# Nanobody variants against a helical face of PTS subunit IIA

The surface this nanobody covers is built from helices, with methionines, leucines and histidines lying among charged side chains. It belongs to subunit IIA of a bacterial PTS lactose/cellobiose transporter.

Target sequence: MNSPEYLEAIMGLIMYGGEAKGFASQAIRAAKEGRIDEAEQLLQDATASLNIAHKSQTQLLAKEASGESVELSLLMVHGQDHLMNALTFIDLAKEFVDLYKQIG

Starting nanobody sequence: DVQLVESGGGLVQPGGSLRLSCAASGFDLDDYAMGWFRQAPGKEREFIGAIFWMLGMPYYAVSEKGRFTISRDNSKNTLYLQMNSLRPEDTAVYYCAALSIWGDTWIEEDIDYWGQGTLVTVSS

A model of the two together, with the target as the first chain:
């Protein structure tokens, strides 16, 4: 059974990665509807969530760097998927918001 | 039949406290994160936080400043939101929500199940 610290890190990846992607998705919608100031605030919120998720990844990396074995599980892979998807999605969301600013 | 039924809303004075409940039935909560959203007049639904039901570990939206506490009672299939130090800007309809642990994002469109909402009014 994984330690409470390990489960907390995985939960952080899932929850804050999902939150970050959610904010970025809402930012695109706000920009599409002409609400650019709201979209920019939502992108800031997305980045804040991503930073929290990234701290969870850093915790896992620190364990591995210390020689501690980090077990691979489907839940951990799912958590990493949330983090990586959020990273990419936020970068694209910034471009979409910029685009809607130019064509709106 | 899946049901999420919120209760505990009402009128409260600024600085006061209120505890909301969400009774869940009709699905296996162990596969879900259960959480709370709120919607103030004229605004989008705002994520507050959630709990992985199986693990009982809560987490909170990045914007949450420590006034709200999420908990659950596994024996009653009930999710709670304890709200302290309430302010007029906390006035909103509060929604219980469920998202599969394999779900995608914490946005309104991706939530698997919604409750009907319970109104909290914080009068100045």
């Amino acid at each position: 059974m994984n330690s409470p610290e390990y489960l907390e890190a995985i939960m952080g990846l899932i929850m804050y990665g999902g939150e970050a992607k959610g904010f970025a998705s809402q930012a695109i919608r706000a920009a599409k509807e002409g609400r650019i100031d709201e979209a920019e605030q939502l992108l800031q919120d997305a980045t804040a969530s991503l930073n929290i998720a990234h701290k969870s990844q850093t915790q896992l990396l620190a364990k591995e760097a210390s020689g501690e074995s980090v077990e691979l599980s489907l839940l951990m892979v799912h958590g990493q998927d949330h983090l990586m998807n959020a990273l990419t999605f936020i970068d694209l969301a910034k471009e979409f918001v910029d685009l809607y600013k130019q064509i709106g | 039949d899946v049901q999420l039924v919120e209760s505990g809303g009402g009128l409260v004075q600024p600085g006061g406290s209120l505890r909301l409940s969400c009774a869940a039935s009709g699905f296996d909560l162990d596969d879900y994160a259960m959480g709370w959203f709120r919607q103030a007049p004229g605004k989008e639904r705002e994520f507050i936080g959630a709990i992985f039901w199986m693990l009982g570990m809560p987490y909170y939206a990045v914007s949450e400043k420590g006034r709200f506490t999420i908990s659950r009672d596994n024996s009653k299939n009930t999710l709670y939101l304890q709200m302290n130090s309430l302010r007029p800007e906390d006035t909103a309809v509060y929604y219980c929500a469920a998202l599969s642990i394999w779900g995608d994002t914490w946005i309104e469109e991706d939530i698997d199940y919604w409750g009907q909402g319970t109104l909290v009014t914080v009068s100045s």

The binder meets the target through its CDR2 and CDR3 loops and part of its framework. Numbering is sequential along each chain and follows no antibody scheme. All structures and binding outcomes here are computed, and none is measured.

Each trial makes one change in the binder and is compared with the best design so far. Only a change that improves the prediction is carried forward.

## Trial 1

Problem: Binder L99, in CDR3, has no steady contact with the target. Can you tell whether L99->R improves or worsens predicted binding?

Solution: It improves it, and the change is kept. R99 only grazes target I14, while binder E44 loses its salt bridge to target R35 and binder V62 leaves target A48. These contacts do not explain the gain.

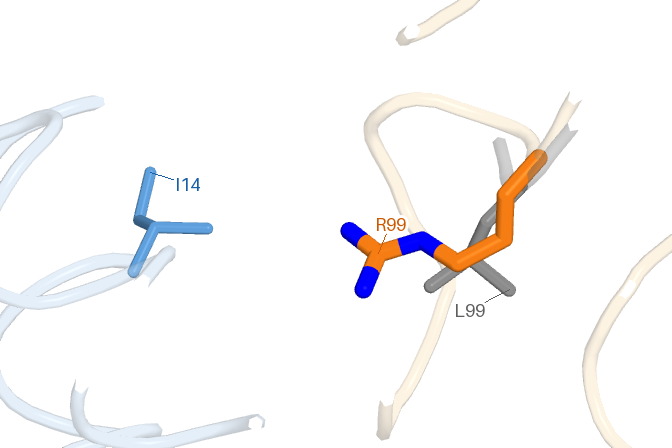
L99->R beside target I14, with the old side chain gray, the new one orange and the target's residues blue. The close-ups each come from a single predicted structure, whose polar contacts are dashed; the text counts only contacts that most of the models share.

## Trial 2

Problem: Binder L55, in CDR2, rests against target M11. Is predicted binding better after L55->V, or not?

Solution: Better, yes, so V55 is carried forward. It touches target L7 as well as M11, although the salt bridge from binder E44 to target R29 drops out of this model. The shorter, branched valine probably fits this hydrophobic patch more snugly.

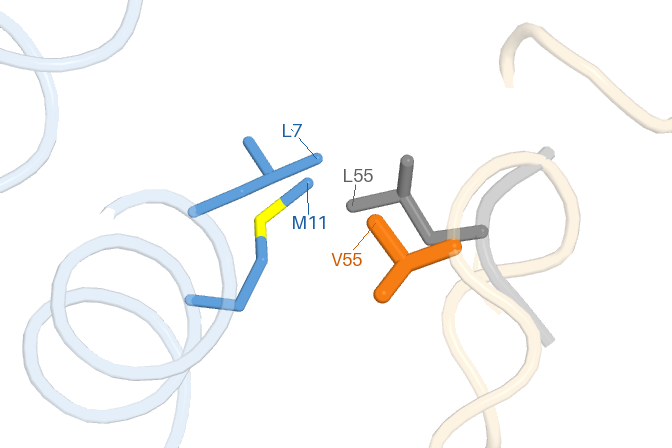
L55->V with target L7 and M11.

## Trial 3

Problem: Binder M57, in CDR2, lies against target E8. For the M57->K variant, in which direction, if any, does predicted binding move?

Solution: Upward: predicted binding improves, and K57 joins R99 and V55. Lysine still lies against target E8 and adds a salt bridge to it. The likely benefit is a positive tip beside the glutamate on a similarly long, flexible chain.

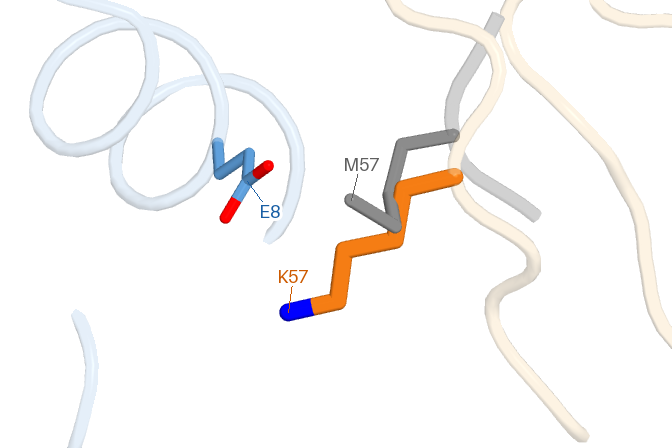
M57->K with target E8.

## Trial 4

Problem: The backbone of binder G103, in CDR3, hydrogen-bonds to target H82. Statement: G103->A would impair recognition of the target. True?

Solution: True, recognition is predicted to suffer. A103 keeps the hydrogen bond, so the contacts leave the loss unexplained. The loop may need glycine's backbone freedom or small size.

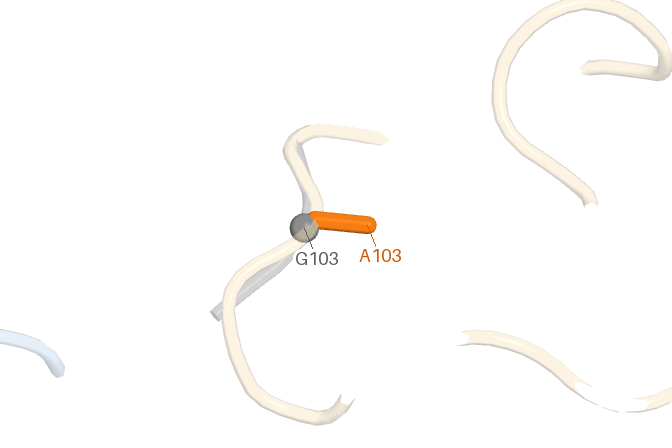
G103->A, with no target residue near enough to be drawn.

## Trial 5

Problem: Binder M54, in CDR2, lightly brushes target M11 and L75. Does M54->W improve or worsen modelled binding?

Solution: It worsens it. W54 presses against both residues, but binder W102 loses its packing with target L74 and L75, and binder D104 loses its backbone hydrogen bond to target H82. The large ring seems to gain its place at CDR3's expense.

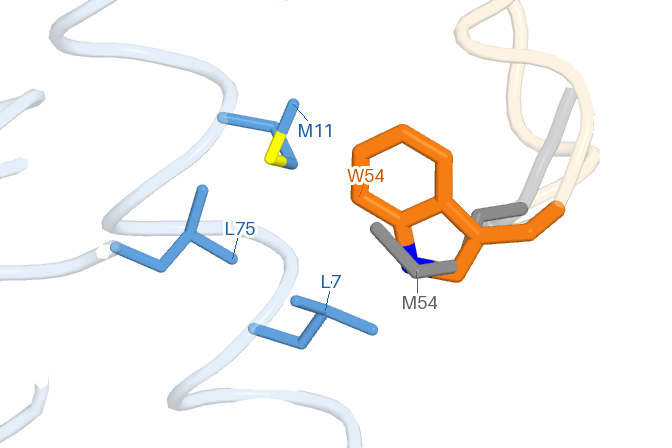
M54->W with target L7, M11 and L75.

## Trial 6

Problem: Binder I101, in CDR3, makes a backbone hydrogen bond to target H78. Is binding expected to be better after I101->W, or not?

Solution: No, it is predicted to be far worse. W101 keeps that bond and packs against target L75 and H78, and binder W106 gains contact with target G18. However, binder W102 comes off target L75 and binder D104 loses its bond to target H82. The added bulk probably displaces neighbours in the loop.

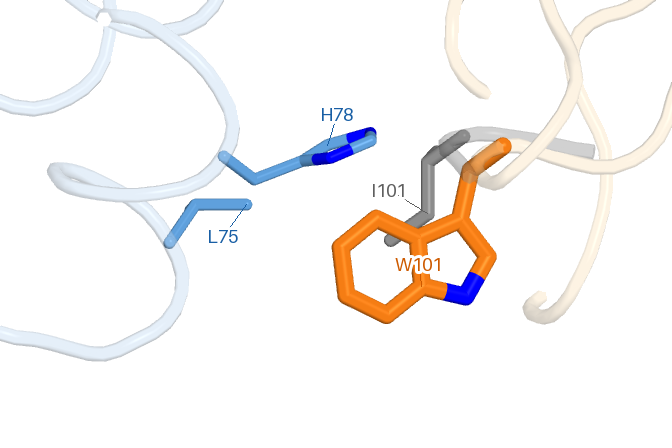
I101->W with target L75 and H78.

## Trial 7

Problem: Binder D104, in CDR3, sits against target K21, forms a salt bridge with it and makes a backbone hydrogen bond to target H82. Which way, if at all, does predicted binding shift for D104->Y?

Solution: Steeply downward. Y104 makes only glancing contact with target G18, K21 and H82, and both polar links are gone. Neutral tyrosine cannot pair with the lysine's charge, and its ring is probably too large for the aspartate's place.

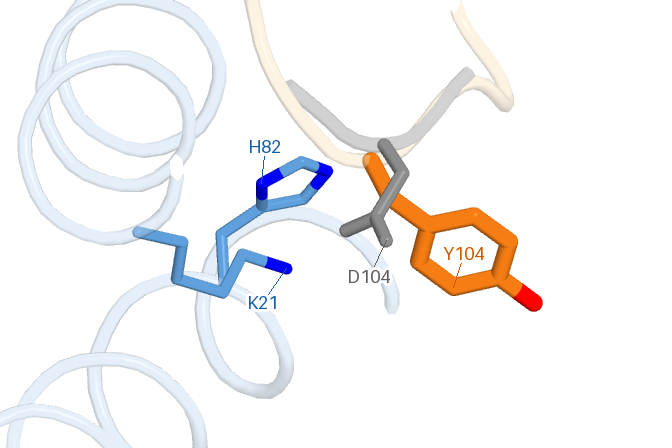
D104->Y with target K21 and H82.

## Trial 8

Problem: Binder Y59, in CDR2, covers target M11, G12, M15 and Y16 and hydrogen-bonds to the backbone of target E8. Statement: Y59->W would impair recognition. True?

Solution: True, predicted recognition is severely impaired. W59 packs against all of these residues, including E8, but the hydrogen bond disappears. This suggests that tyrosine's well-placed hydroxyl is worth more than a broader ring.

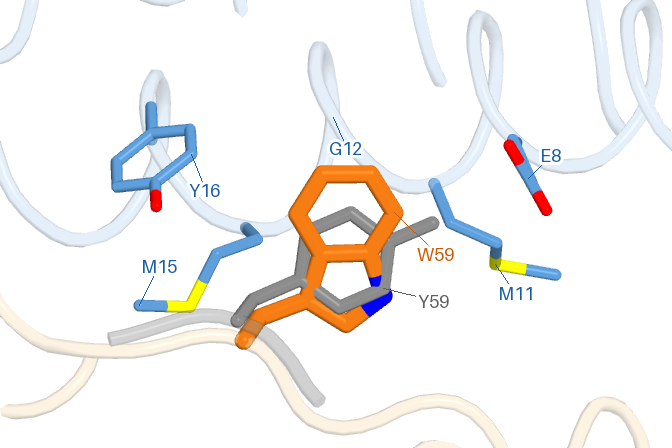
Y59->W with target E8, M11, G12, M15 and Y16.

## Trial 9

Problem: Binder W106, in CDR3, leans on target M15 and E19 and hydrogen-bonds to the M15 backbone. Can you tell whether W106->F improves or worsens computed binding?

Solution: It worsens it. F106 retains only the packing with target M15. Phenylalanine has a smaller ring and no ring NH to donate a hydrogen bond, and either shortfall could contribute.

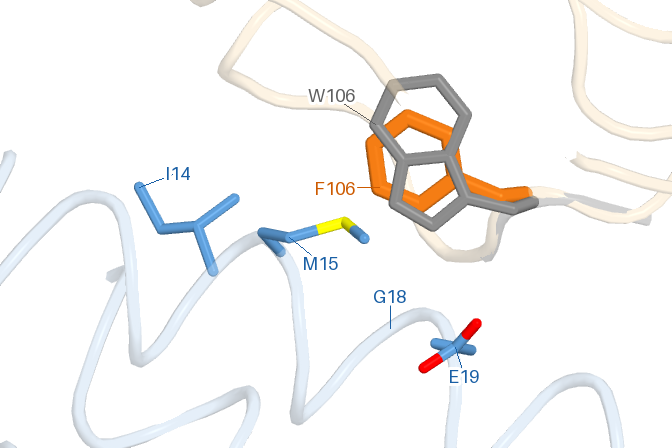
W106->F with target I14, M15, G18 and E19.

## Trial 10

Problem: Binder K57, in CDR2, lies along target E8 and forms a salt bridge with it. Is predicted binding better after K57->I, or not?

Solution: No, it is worse, so K57 stays. I57 touches target E8 without a salt bridge. Elsewhere, binder W106 gains contact with target G18 and binder W102 loses target L75. Both methionine and isoleucine trail lysine, which points to charge as the useful feature.

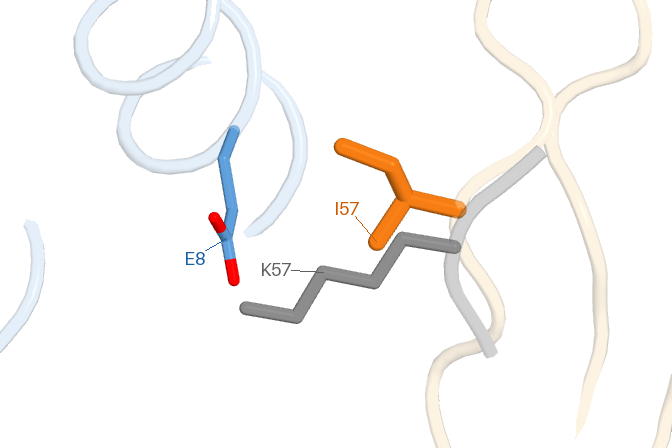
K57->I with target E8.

## Trial 11

Problem: Binder W102, in CDR3, spans target L74, L75 and H78. For the W102->A variant, what is the direction of any shift in modelled binding?

Solution: Downward: modelled binding deteriorates. A102 scarcely reaches target H78 and misses both leucines. A methyl group is presumably too small to bury this largely hydrophobic patch.

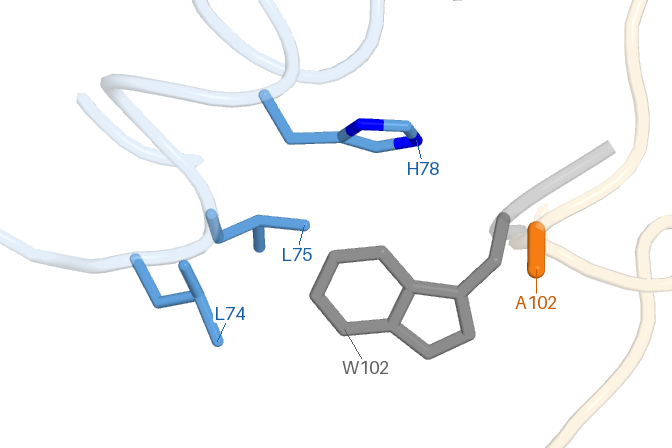
W102->A with target L74, L75 and H78.

## Trial 12

Problem: Binder D110, in CDR3, makes no lasting contact with the target. Statement: D110->N would impair recognition. True?

Solution: True, and the predicted loss is large. N110 has no lasting contact either, yet binder D104 loses its packing with target K21 and its bond to target H82, and binder I107 leaves target Q26. The aspartate may help hold CDR3 in shape from within the binder, though target contacts cannot establish that.

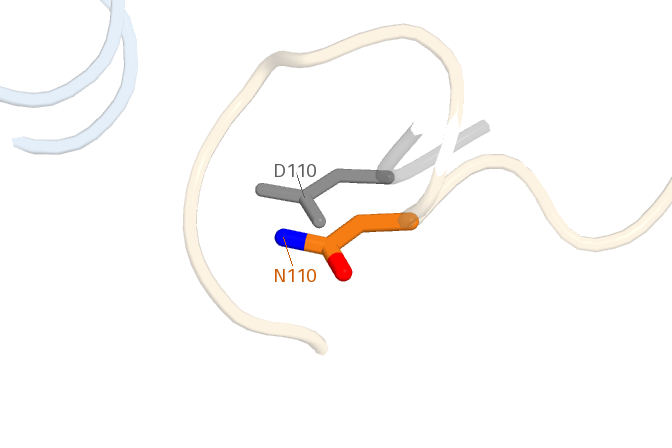
D110->N, with no target residue close enough to appear.

## Trial 13

Problem: The indole of binder W102, in CDR3, rests on target L74, L75 and H78. Does W102->F improve or worsen predicted binding?

Solution: It worsens it. F102 stays against target H78 but loses both leucines. Being aromatic appears insufficient here, as the patch seems to need the reach of tryptophan's double ring.

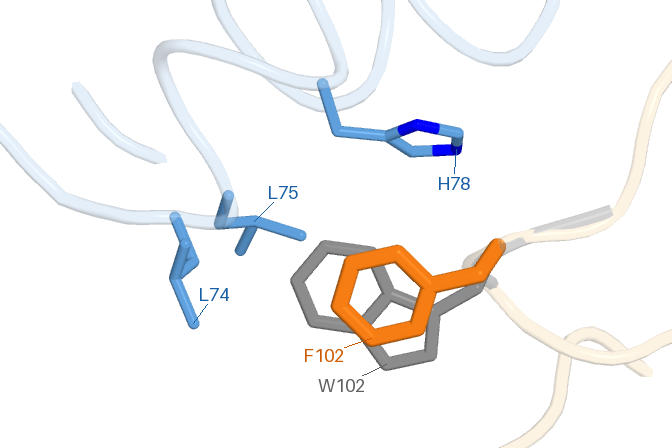
W102->F with target L74, L75 and H78.

## Trial 14

Problem: Binder F52, in CDR2, nestles among target M11, I14 and M15. Is computed binding better after F52->I, or not?

Solution: No, it is far worse. The variant cannot be placed reliably on the target, so there are no new contacts to interpret. Isoleucine is hydrophobic too, but its branched shape may be a poor substitute for a flat ring.

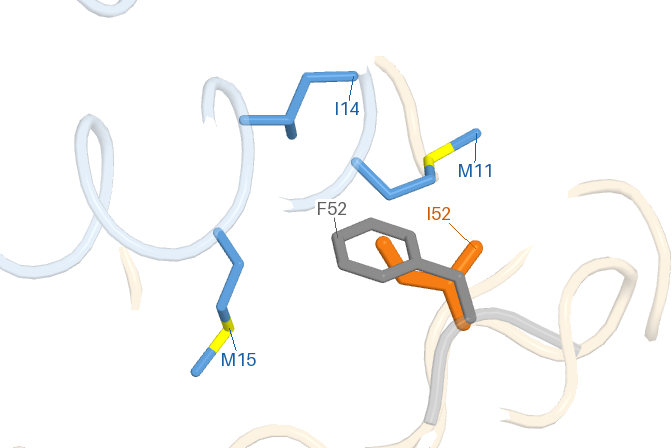
F52->I with target M11, I14 and M15.

## Trial 15

Problem: F52->Q puts an amide in place of the binder's CDR2 ring that meets target M11, I14 and M15. In which direction, if any, does predicted binding move?

Solution: Sharply downward. Q52 keeps only target M11, and binder W106 loses its hydrogen bond to the backbone of target M15. With isoleucine also faring badly, this site probably needs phenylalanine's shape as well as its hydrophobicity.

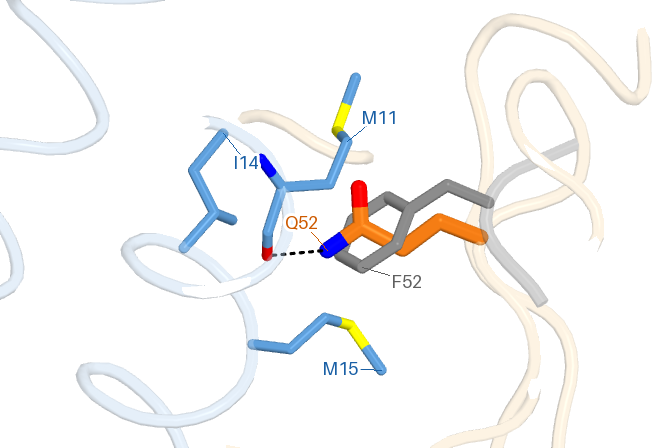
F52->Q with target M11, I14 and M15.

## Trial 16

Problem: In CDR3, binder W102 contacts target L74, L75 and H78. Statement: W102->Q would impair recognition. True?

Solution: True, modelled recognition is impaired. Q102 merely skims target H78, and binder D104 loses its bond to target H82. Like alanine and phenylalanine, glutamine leaves the leucines behind, a likely common cause of the decline.

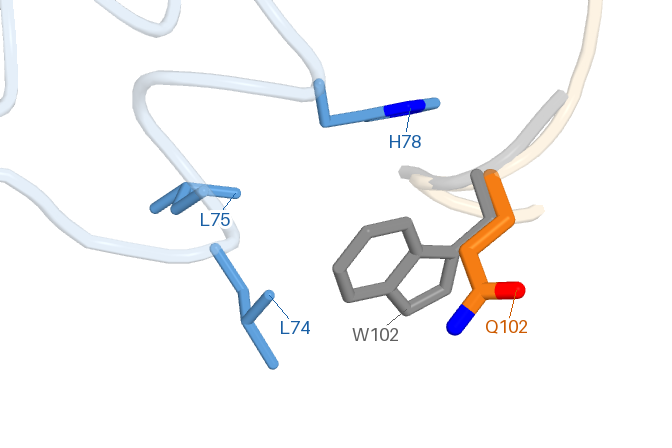
W102->Q with target L74, L75 and H78.

## Trial 17

Problem: Binder G103, in CDR3, is linked to target H82 by a backbone hydrogen bond. Can you tell whether G103->N improves or worsens predicted binding?

Solution: It worsens it. N103 loses the bond and has only faint contact with target H78 and H82. Alanine keeps the bond and still falls short, so this position may have little tolerance for a side chain.

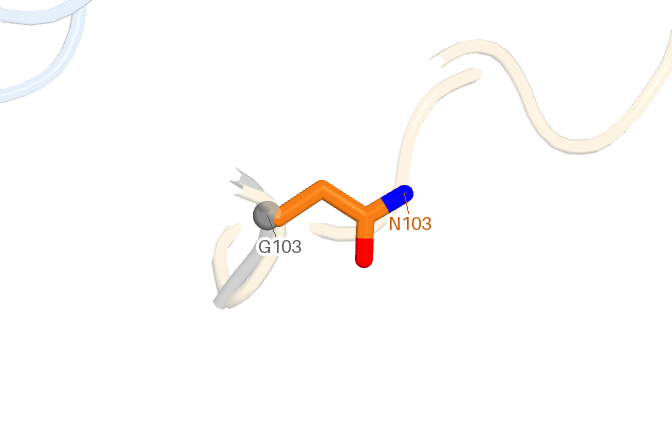
G103->N, with no target residue near enough to be shown.

## The best design overall

The best design comes from trial 3 and carries L99->R, L55->V and M57->K. Its predicted binding is far better than that of the start, and its interface is modelled with moderate confidence.

Final nanobody sequence: DVQLVESGGGLVQPGGSLRLSCAASGFDLDDYAMGWFRQAPGKEREFIGAIFWMVGKPYYAVSEKGRFTISRDNSKNTLYLQMNSLRPEDTAVYYCAARSIWGDTWIEEDIDYWGQGTLVTVSS

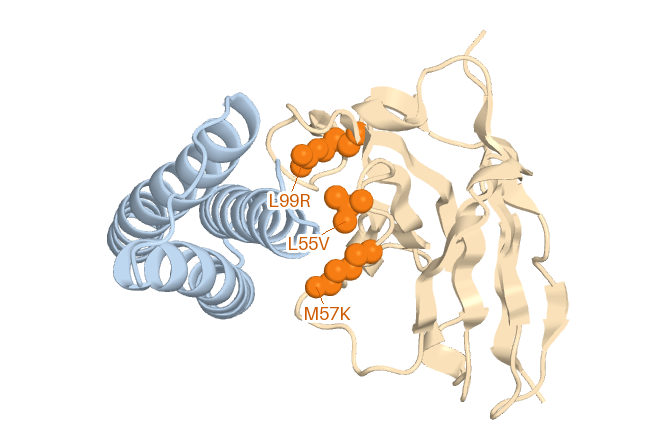
The whole final complex, with the target pale blue, the binder pale orange and the side chains that differ from the start as orange spheres.

## What this target wants from a binder

The predictions favor particular aromatic rings on the target's hydrophobic patches: binder F52 on target M11, I14 and M15, and binder W102 across target L74, L75 and H78. Binder Y59 and W106 combine ring packing with hydrogen bonds to the target backbone. A compact valine at binder position 55 suits target L7 and M11.

They also favor complementary charges, with binder K57 facing target E8 and binder D104 facing target K21. Binder E44 and E109 pair with target R29 in the final model, though no trial tests them. Within CDR3, glycine is preferred at 103, arginine at 99 and aspartate at 110, even though the last two have little or no target contact.

The predictions argue against shrinking or removing the rings, neutralizing the tested charges, or placing tryptophan at binder positions 54, 59 or 101, where extra packing comes with the loss of existing hydrogen bonds.